Designing a nanobody against an HflX N-terminal domain

The surface this nanobody covers takes in the target's N-terminal loop, the end of an arginine-rich helix and the neighbouring strands, where charged side chains sit beside hydrophobic ones. The target is a GTPase HflX N-terminal domain-containing protein from Micromonospora inaquosa. All structures and outcomes here are computed predictions, and nothing is measured.

Target sequence: MLAGADVALVGLFSAKDKEFVSKLNLLASLVEAHGGQVVSRHVQRRGASSGGAGKMGDQFSRRALLSPGRAREVADACRRRGVDVAVFANPLTDHQRVVLKDMFGCFVMSGEDLR

Starting nanobody: QVQLQESGGGLVQAGGSLRLSCAASGNLSNIYRQGWYRQAPGKEREFVASILESGTTNYADSVKGRFTISRDNAKNTVYLQMNSLKPEDTAVYYCAVKLALSPNTLSFINYWGQGTQVTVSS

Predicted starting complex, target first:
Amino acid sequence: MLAGADVALVGLFSAKDKEFVSKLNLLASLVEAHGGQVVSRHVQRRGASSGGAGKMGDQFSRRALLSPGRAREVADACRRRGVDVAVFANPLTDHQRVVLKDMFGCFVMSGEDLR
Amino acid sequence: QVQLQESGGGLVQAGGSLRLSCAASGNLSNIYRQGWYRQAPGKEREFVASILESGTTNYADSVKGRFTISRDNAKNTVYLQMNSLKPEDTAVYYCAVKLALSPNTLSFINYWGQGTQVTVSS
């Protein structure tokens, strides 16, 4: 239940994913069905060619899902909008949930948690 | 169950200061977030500042460094100190309180004040 919550949607999608807007719309509907209000949406697109260059980003992304720069941008945006809950389109490990909560300063969950 | 009474709005010249107050009464158990929002004519309501039960504060970029939110728990009152005011800050300012409903879900009840007008002349 998310009744009365201001929600940011966050998603990491392949740069080749042509359906990411539809996936976010479905997530928004799920959040709204649980009583939440979507106040912002944040997307990172990842190309296939970035794998080698992301060694430091891979360790950070293992902990936080998003690249370091993008995670900071989204966290700042959430703070500036008074977001209560960030709902991710992606599955999150327990470790990622802890890291993201600390970084974002709000509750963090995945769309899977709403099912 | 919660009543909010705002005060401190008014007319001020650019560069001036105002202090808004929001006194809360009623069942104040489980406060999660207390904050200020504003709405200018013809615009959507926007977030200004909040203070969480933990004491953590957050500010919109447009007010950061100029506005300060604070809380007096003994009086159940939240303040917004607004310095270096600009004409763009002209809006109705609303106090809001968010109560957590359940530890098992992220569900809240939102209470809103009636709003107080802030007008900044150029």
């Amino acid at each position: 239940m998310l009744a009365g919550a201001d929600v940011a949607l966050v998603g990491l999608f392949s740069a080749k994913d042509k359906e990411f807007v539809s996936k976010l719309n479905l997530l928004a509907s799920l959040v709204e069905a649980h009583g939440g209000q979507v106040v912002s949406r944040h997307v990172q697109r990842r190309g296939a060619s970035s794998g080698g260059a992301g060694k430091m980003g891979d360790q950070f992304s293992r902990r936080a899902l998003l690249s370091p720069g993008r995670a900071r941008e989204v966290a700042d945006a959430c703070r500036r909008r008074g977001v209560d809950v960030a709902v991710f389109a992606n599955p999150l490990t327990d470790h990622q949930r802890v890291v993201l909560k600390d970084m974002f300063g709000c509750f963090v969950m995945s769309g899977e948690d709403l099912r | 169950q919660v009543q909010l009474q705002e005060s401190g709005g008014g007319l001020v010249q650019a560069g001036g200061s105002l202090r808004l107050s929001c006194a809360a009464s009623g069942n104040l158990s489980n406060i999660y977030r207390q904050g200020w929002y504003r709405q200018a004519p013809g615009k959507e309501r926007e977030f200004v500042a909040s203070i969480l039960e933990s004491g953590t504060t957050n500010y919109a970029d447009s007010v950061k460094g100029r506005f300060t939110i604070s809380r007096d728990n003994a009086k159940n009152t939240v303040y917004l100190q607004m310095n270096s005011l600009k004409p763009e800050d002209t809006a109705v300012y609303y106090c809001a309180v968010k109560l957590a409903l359940s530890p098992n879900t992220l569900s809240f009840i939102n209470y809103w004040g009636q709003g107080t007008q802030v007008t900044v002349s150029s």

Numbering runs sequentially along each chain, without an antibody scheme. Each round modifies the running best, initially the starting nanobody.

Round 1. The binder takes three changes: tyrosine 32 to threonine in CDR1, plus threonine 105 to arginine and asparagine 110 to serine in CDR3. Tyr32 rests against target Asp84 and Phe107, Thr105 touches target Met1, and Asn110 hydrogen-bonds to the target's Gly4 backbone. Here the trio sharply lowers predicted binding. No reliable bound arrangement emerges, and the blame cannot be pinned on any one change.

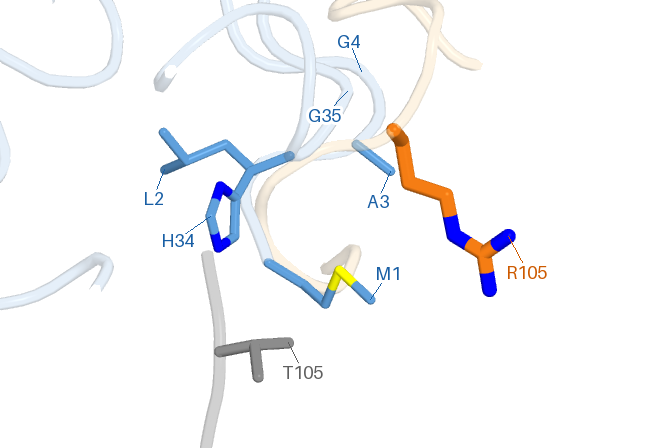
Threonine 105 to arginine, overlaid on the earlier design's pose near target Met1 to Gly4, with the old side chain gray, the new one orange and the target blue. These views use one predicted model apiece and draw its polar contacts as dashes; only those that persist from model to model count as bonds in the text.

Round 2. Serine 107 to tyrosine alters a CDR3 residue that hydrogen-bonds to the backbone of target Met1. With the running best as the baseline, modelled affinity drops steeply. The nanobody has no dependable placement, perhaps because a bulky ring cannot reproduce serine's short-range bond.

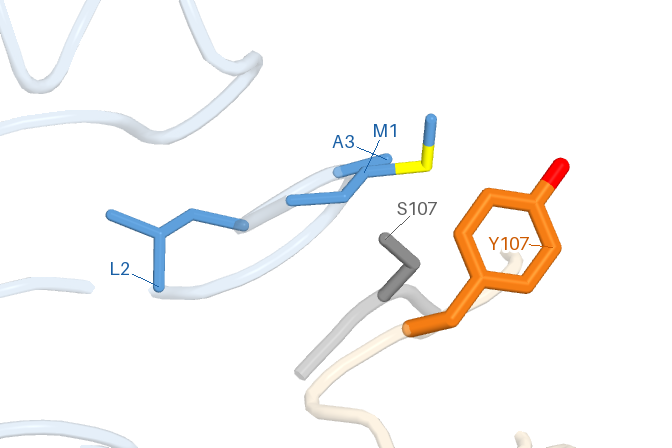
Serine 107 to tyrosine beside target Met1, Leu2 and Ala3.

Round 3. Leucine 106 to valine affects a CDR3 residue that lies against target Leu2, Val85 and Phe107 and forms a backbone hydrogen bond with Met1. Under this change, predicted affinity goes up, and the variant becomes the running best. Valine keeps the hydrophobic partners, although the backbone bond disappears. A more compact side chain may sit more comfortably on this patch.

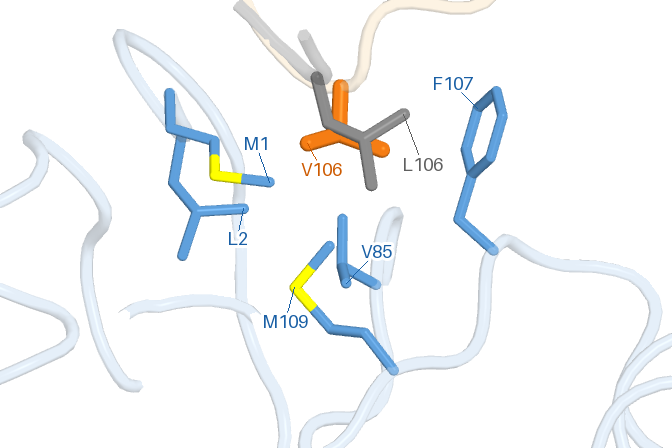
Leucine 106 to valine among target Leu2, Val85 and Phe107.

Round 4. In CDR3, Phe108 now covers target Gly4, Ala5, Asp84 and Phe107, while its backbone bonds to that of Ala3. Given phenylalanine 108 to leucine, the variant is expected to fall short of the running best in binding. Leucine keeps everything except target Phe107. Elsewhere, binder Tyr32 gains a hydrogen bond to the Asp84 backbone, Lys98 a salt bridge to Asp6, and Asn110 packing against Gly4. These apparently fail to make up for the lost aromatic contact.

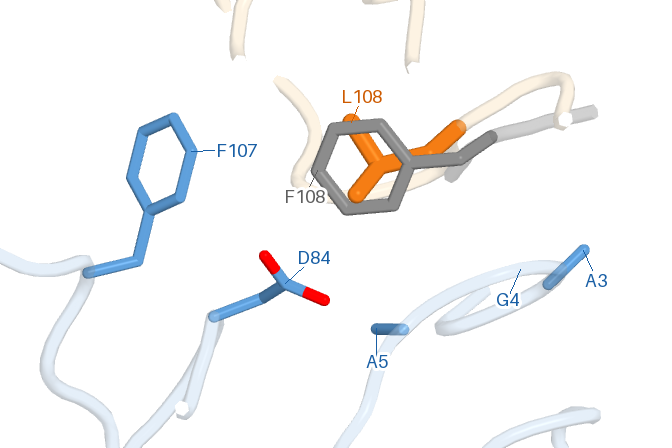
Phenylalanine 108 to leucine near target Ala3, Gly4, Ala5, Asp84 and Phe107.

Round 5. Valine 106 to tryptophan, serine 107 to phenylalanine and phenylalanine 108 to valine come together. The old residues hold the target's hydrophobic patch, its Met1 backbone and the surface around Ala3 to Ala5, respectively. Computed for this combination: much weaker binding. No convincing complex forms. Shifting so much bulk along CDR3 may spoil its fit, but this round cannot separate the effects.

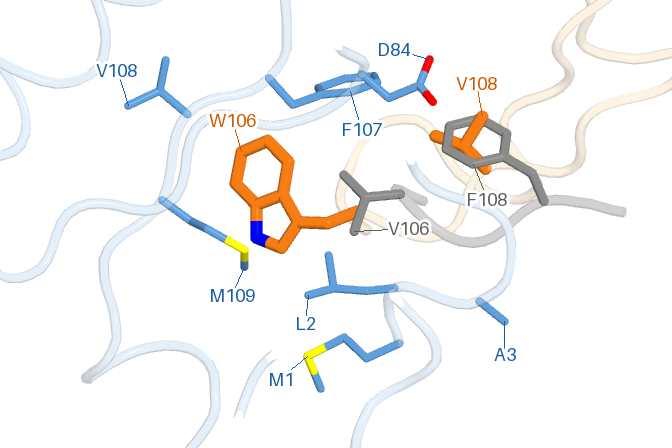
Valine 106 to tryptophan and phenylalanine 108 to valine near target Leu2, Ala3, Asp84 and Phe107.

Round 6. Valine 106 to asparagine puts an amide where the binder meets target Leu2, Val85 and Phe107. So here's the deal with this variant: it is predicted to bind worse. Asparagine reaches the same residues, but burying a polar group against nonpolar neighbours probably costs it water contacts with little in return.

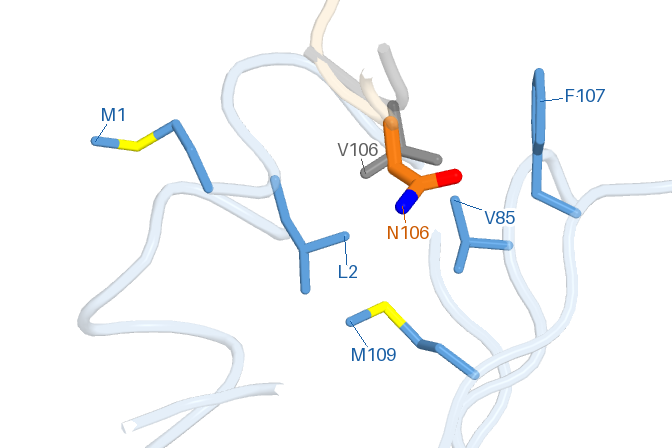
Valine 106 to asparagine facing target Leu2, Val85 and Phe107.

Round 7. Serine 107 to phenylalanine, now on its own, replaces the binder's link to the target's Met1 backbone. Here the change greatly lowers modelled binding, leaving no trustworthy docked position. As with tyrosine, a ring seems to fit badly, and this change alone could account for round 5.

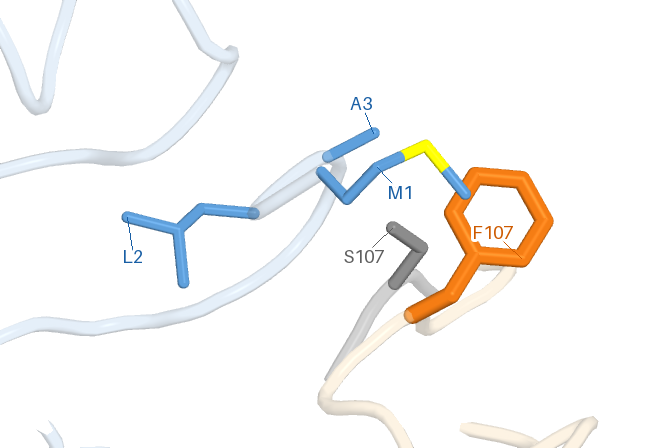
Serine 107 to phenylalanine next to target Met1, Leu2 and Ala3.

Round 8. Tyrosine 32 to leucine removes the CDR1 ring that leans on target Asp84 and Phe107. Against the running best, predicted affinity falls a long way. The binding mode becomes uncertain. Tyrosine's flat ring and hydroxyl may suit this partly aromatic, partly charged spot better than either leucine or the threonine of round 1.

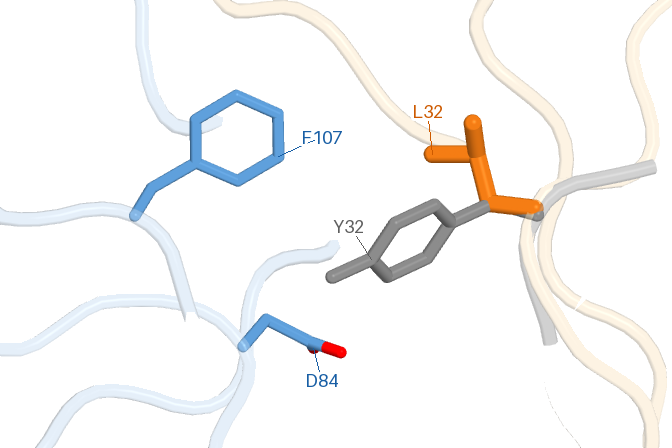
Tyrosine 32 to leucine, overlaid on the earlier design's pose by target Asp84 and Phe107.

Round 9. Valine 106 to phenylalanine enlarges the binder side chain facing target Leu2, Val85 and Phe107. Under this change, computed affinity goes down. The ring keeps those partners and also reaches target Met109, so extra contact is no guarantee of a gain. Together with valine's edge over leucine, this suggests that the patch prefers something compact.

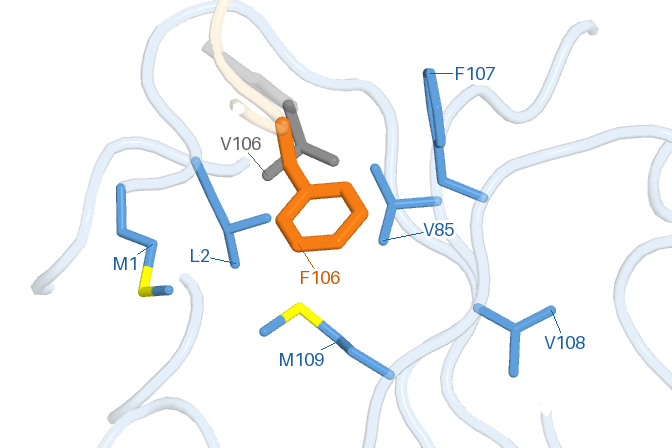
Valine 106 to phenylalanine with target Leu2, Val85, Phe107 and Met109.

Round 10. Serine 107 to lysine puts a long, charged side chain at the binder's hydrogen bond to target Met1. Given this change, the variant is expected to trail the running best in binding. Lysine lies against Met1 without the bond. Its flexibility may explain why it does less harm than the rings.

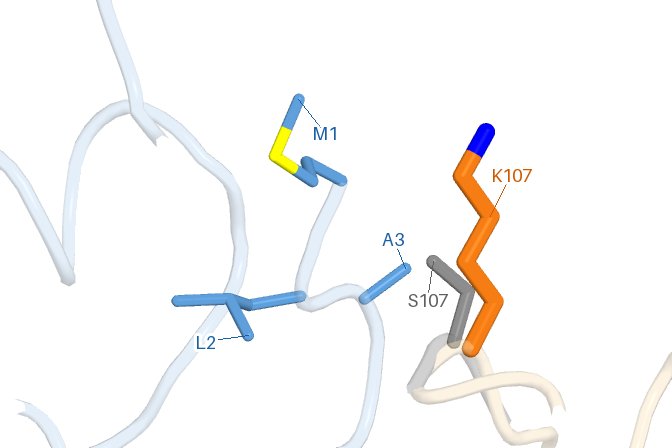
Serine 107 to lysine alongside target Met1, Leu2 and Ala3.

Round 11. Asparagine 58 to valine changes a CDR2 residue that rests on Arg79 in the target's helix. Computed for this change: weaker binding. Valine still touches Arg79, but a polar side chain is probably a better neighbour for the charged arginine.

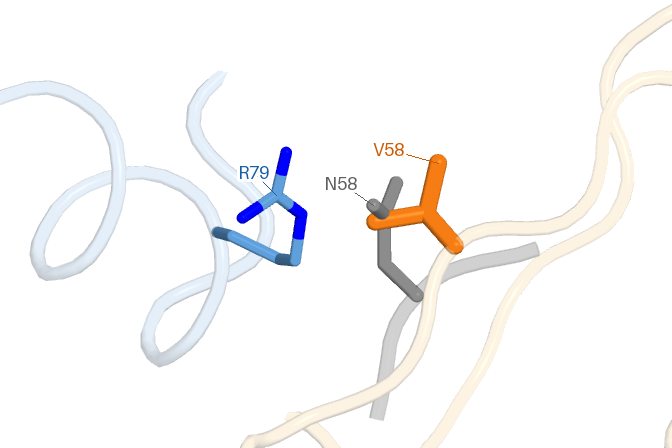
Asparagine 58 to valine beside target Arg79.

Round 12. Arginine 33 to glutamine alters a CDR1 residue that packs against target Gly82, hydrogen-bonds to the Gly82 and Val83 backbones, and forms a salt bridge with Asp84. The deal with this variant is that its predicted binding is far worse. Glutamine only grazes Asp84, presumably lacking the reach and positive charge to hold that network together.

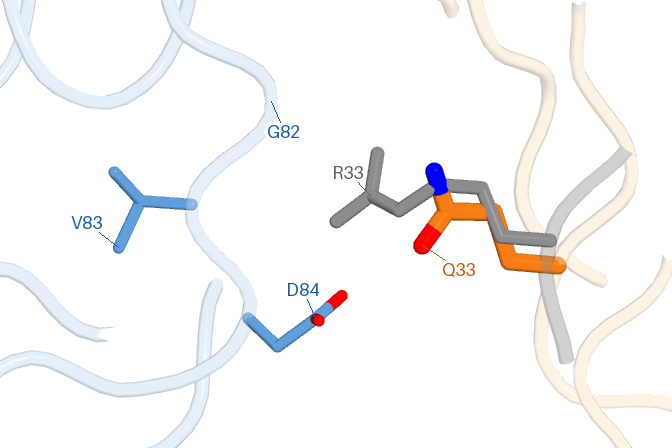
Arginine 33 to glutamine at target Gly82, Val83 and Asp84.

Round 13. Asparagine 58 to aspartate joins two CDR3 changes, alanine 100 to tyrosine and valine 106 to proline. Asn58 touches target Arg79, Ala100 has no lasting contact, and Val106 sits on the hydrophobic patch. Here the set raises predicted binding, and all three carry forward. Asp58 forms a salt bridge with Arg79, Tyr100 reaches target Phe107, and Pro106 keeps Leu2 and Phe107 but loses Val85. Charge pairing, aromatic packing and a stiffer loop are all plausible contributors, though none is tested alone.

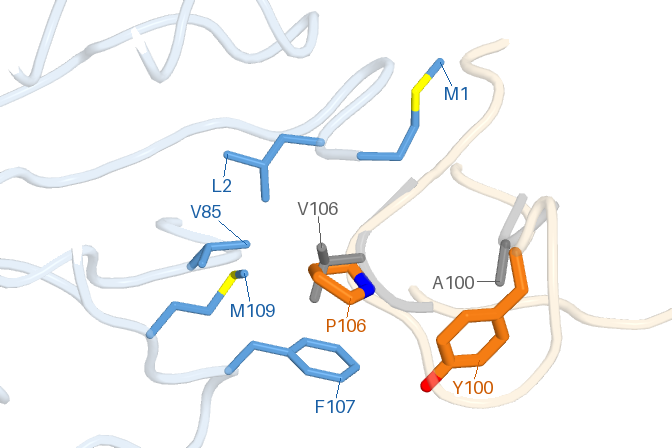
Valine 106 to proline and alanine 100 to tyrosine near target Leu2, Val85 and Phe107.

Round 14. Arginine 33 to asparagine shortens and neutralizes the binder residue gripping target Gly82, Val83 and Asp84. Relative to the running best, modelled affinity is much lower, and no credible complex results. Like glutamine, asparagine is polar, which seems insufficient without arginine's length and charge.

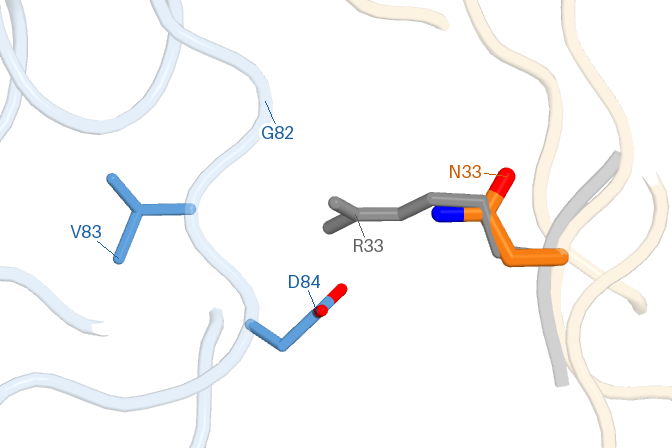
Arginine 33 to asparagine, overlaid on the earlier design's pose at target Gly82, Val83 and Asp84.

Round 15. Threonine 57 to leucine changes a CDR2 residue with no consistent target contact. Under this change, predicted affinity goes up, making this the running best. Leucine also stays clear of the target, and neighbouring Asp58 loses its salt bridge to target Arg79. The contacts do not explain the gain.

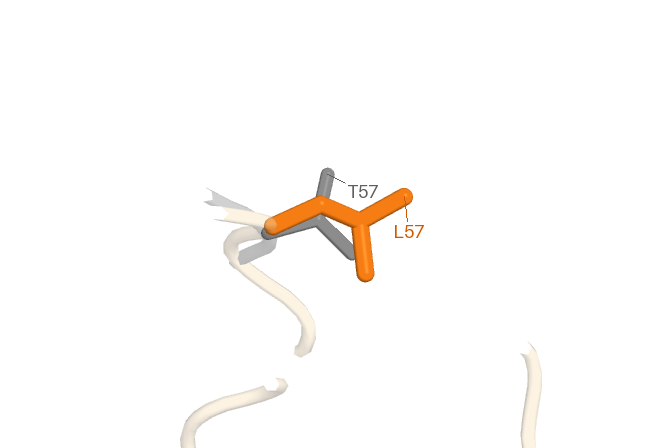
Threonine 57 to leucine, with no target residue close enough to draw.

Round 16. Ile31 in CDR1 makes no regular contact with the target. Given isoleucine 31 to valine, the variant is expected to roughly equal the running best in binding, so Ile31 stays. Valine is likewise out of contact, which probably explains the indifference.

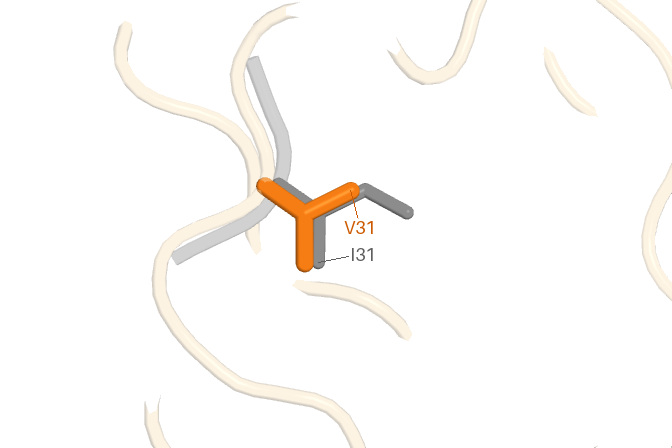
Isoleucine 31 to valine, with no target residue within drawing range.

Round 17. Leucine 101 to isoleucine reshapes a CDR3 residue that just brushes target Ala3. Computed for this change: essentially unaltered binding, so Leu101 remains. Isoleucine makes the same glancing contact, and branching seems to matter little at this edge.

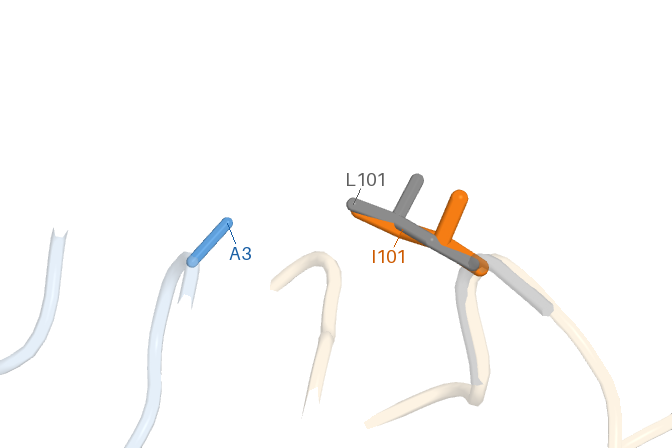
Leucine 101 to isoleucine near target Ala3.

The overall best is the round 15 design, which carries Leu57, Asp58, Tyr100 and Pro106. It is predicted to bind far better than the start, with a confidently modelled interface in which Pro106 also touches target Val85.

Final nanobody: QVQLQESGGGLVQAGGSLRLSCAASGNLSNIYRQGWYRQAPGKEREFVASILESGTLDYADSVKGRFTISRDNAKNTVYLQMNSLKPEDTAVYYCAVKLYLSPNTPSFINYWGQGTQVTVSS

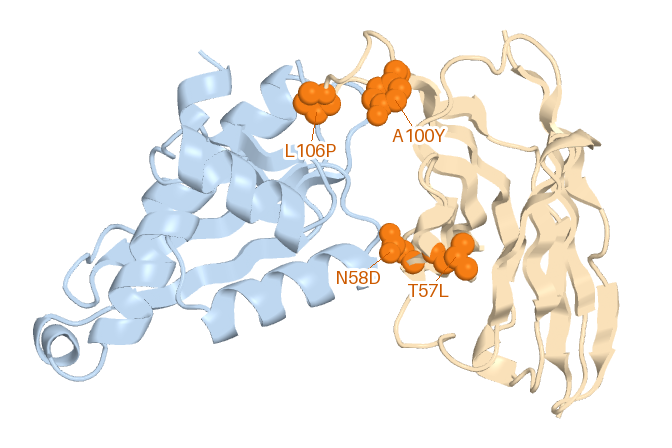
The whole final complex, with the target pale blue, the binder pale orange and side chains that differ from the start as orange spheres.

The predictions favor a binder that surrounds target Asp84 and Phe107. Binder position 33 wants arginine, for Asp84 and the backbone just before it, while Tyr32 and Phe108 supply rings that touch both residues. Position 106 suits a compact nonpolar residue, valine or, in its tested combination, proline, with Tyr100 adding contact to target Phe107. Position 107 does best as serine, and position 58 appears to prefer a polar group by target Arg79, though a salt bridge seems dispensable. Binder Lys98 and Asn110 hold the target's Gly4 backbone, Lys98 also pairs with Asp84, and framework Phe47 and Asp61 meet the helix at Arg80, but none of these is varied alone. Leu57 is favored for unclear reasons.

The predictions argue against neutral amides at binder position 33, leucine at 32 or 108, valine at 58, asparagine or a large ring at 106, and long or aromatic side chains at 107.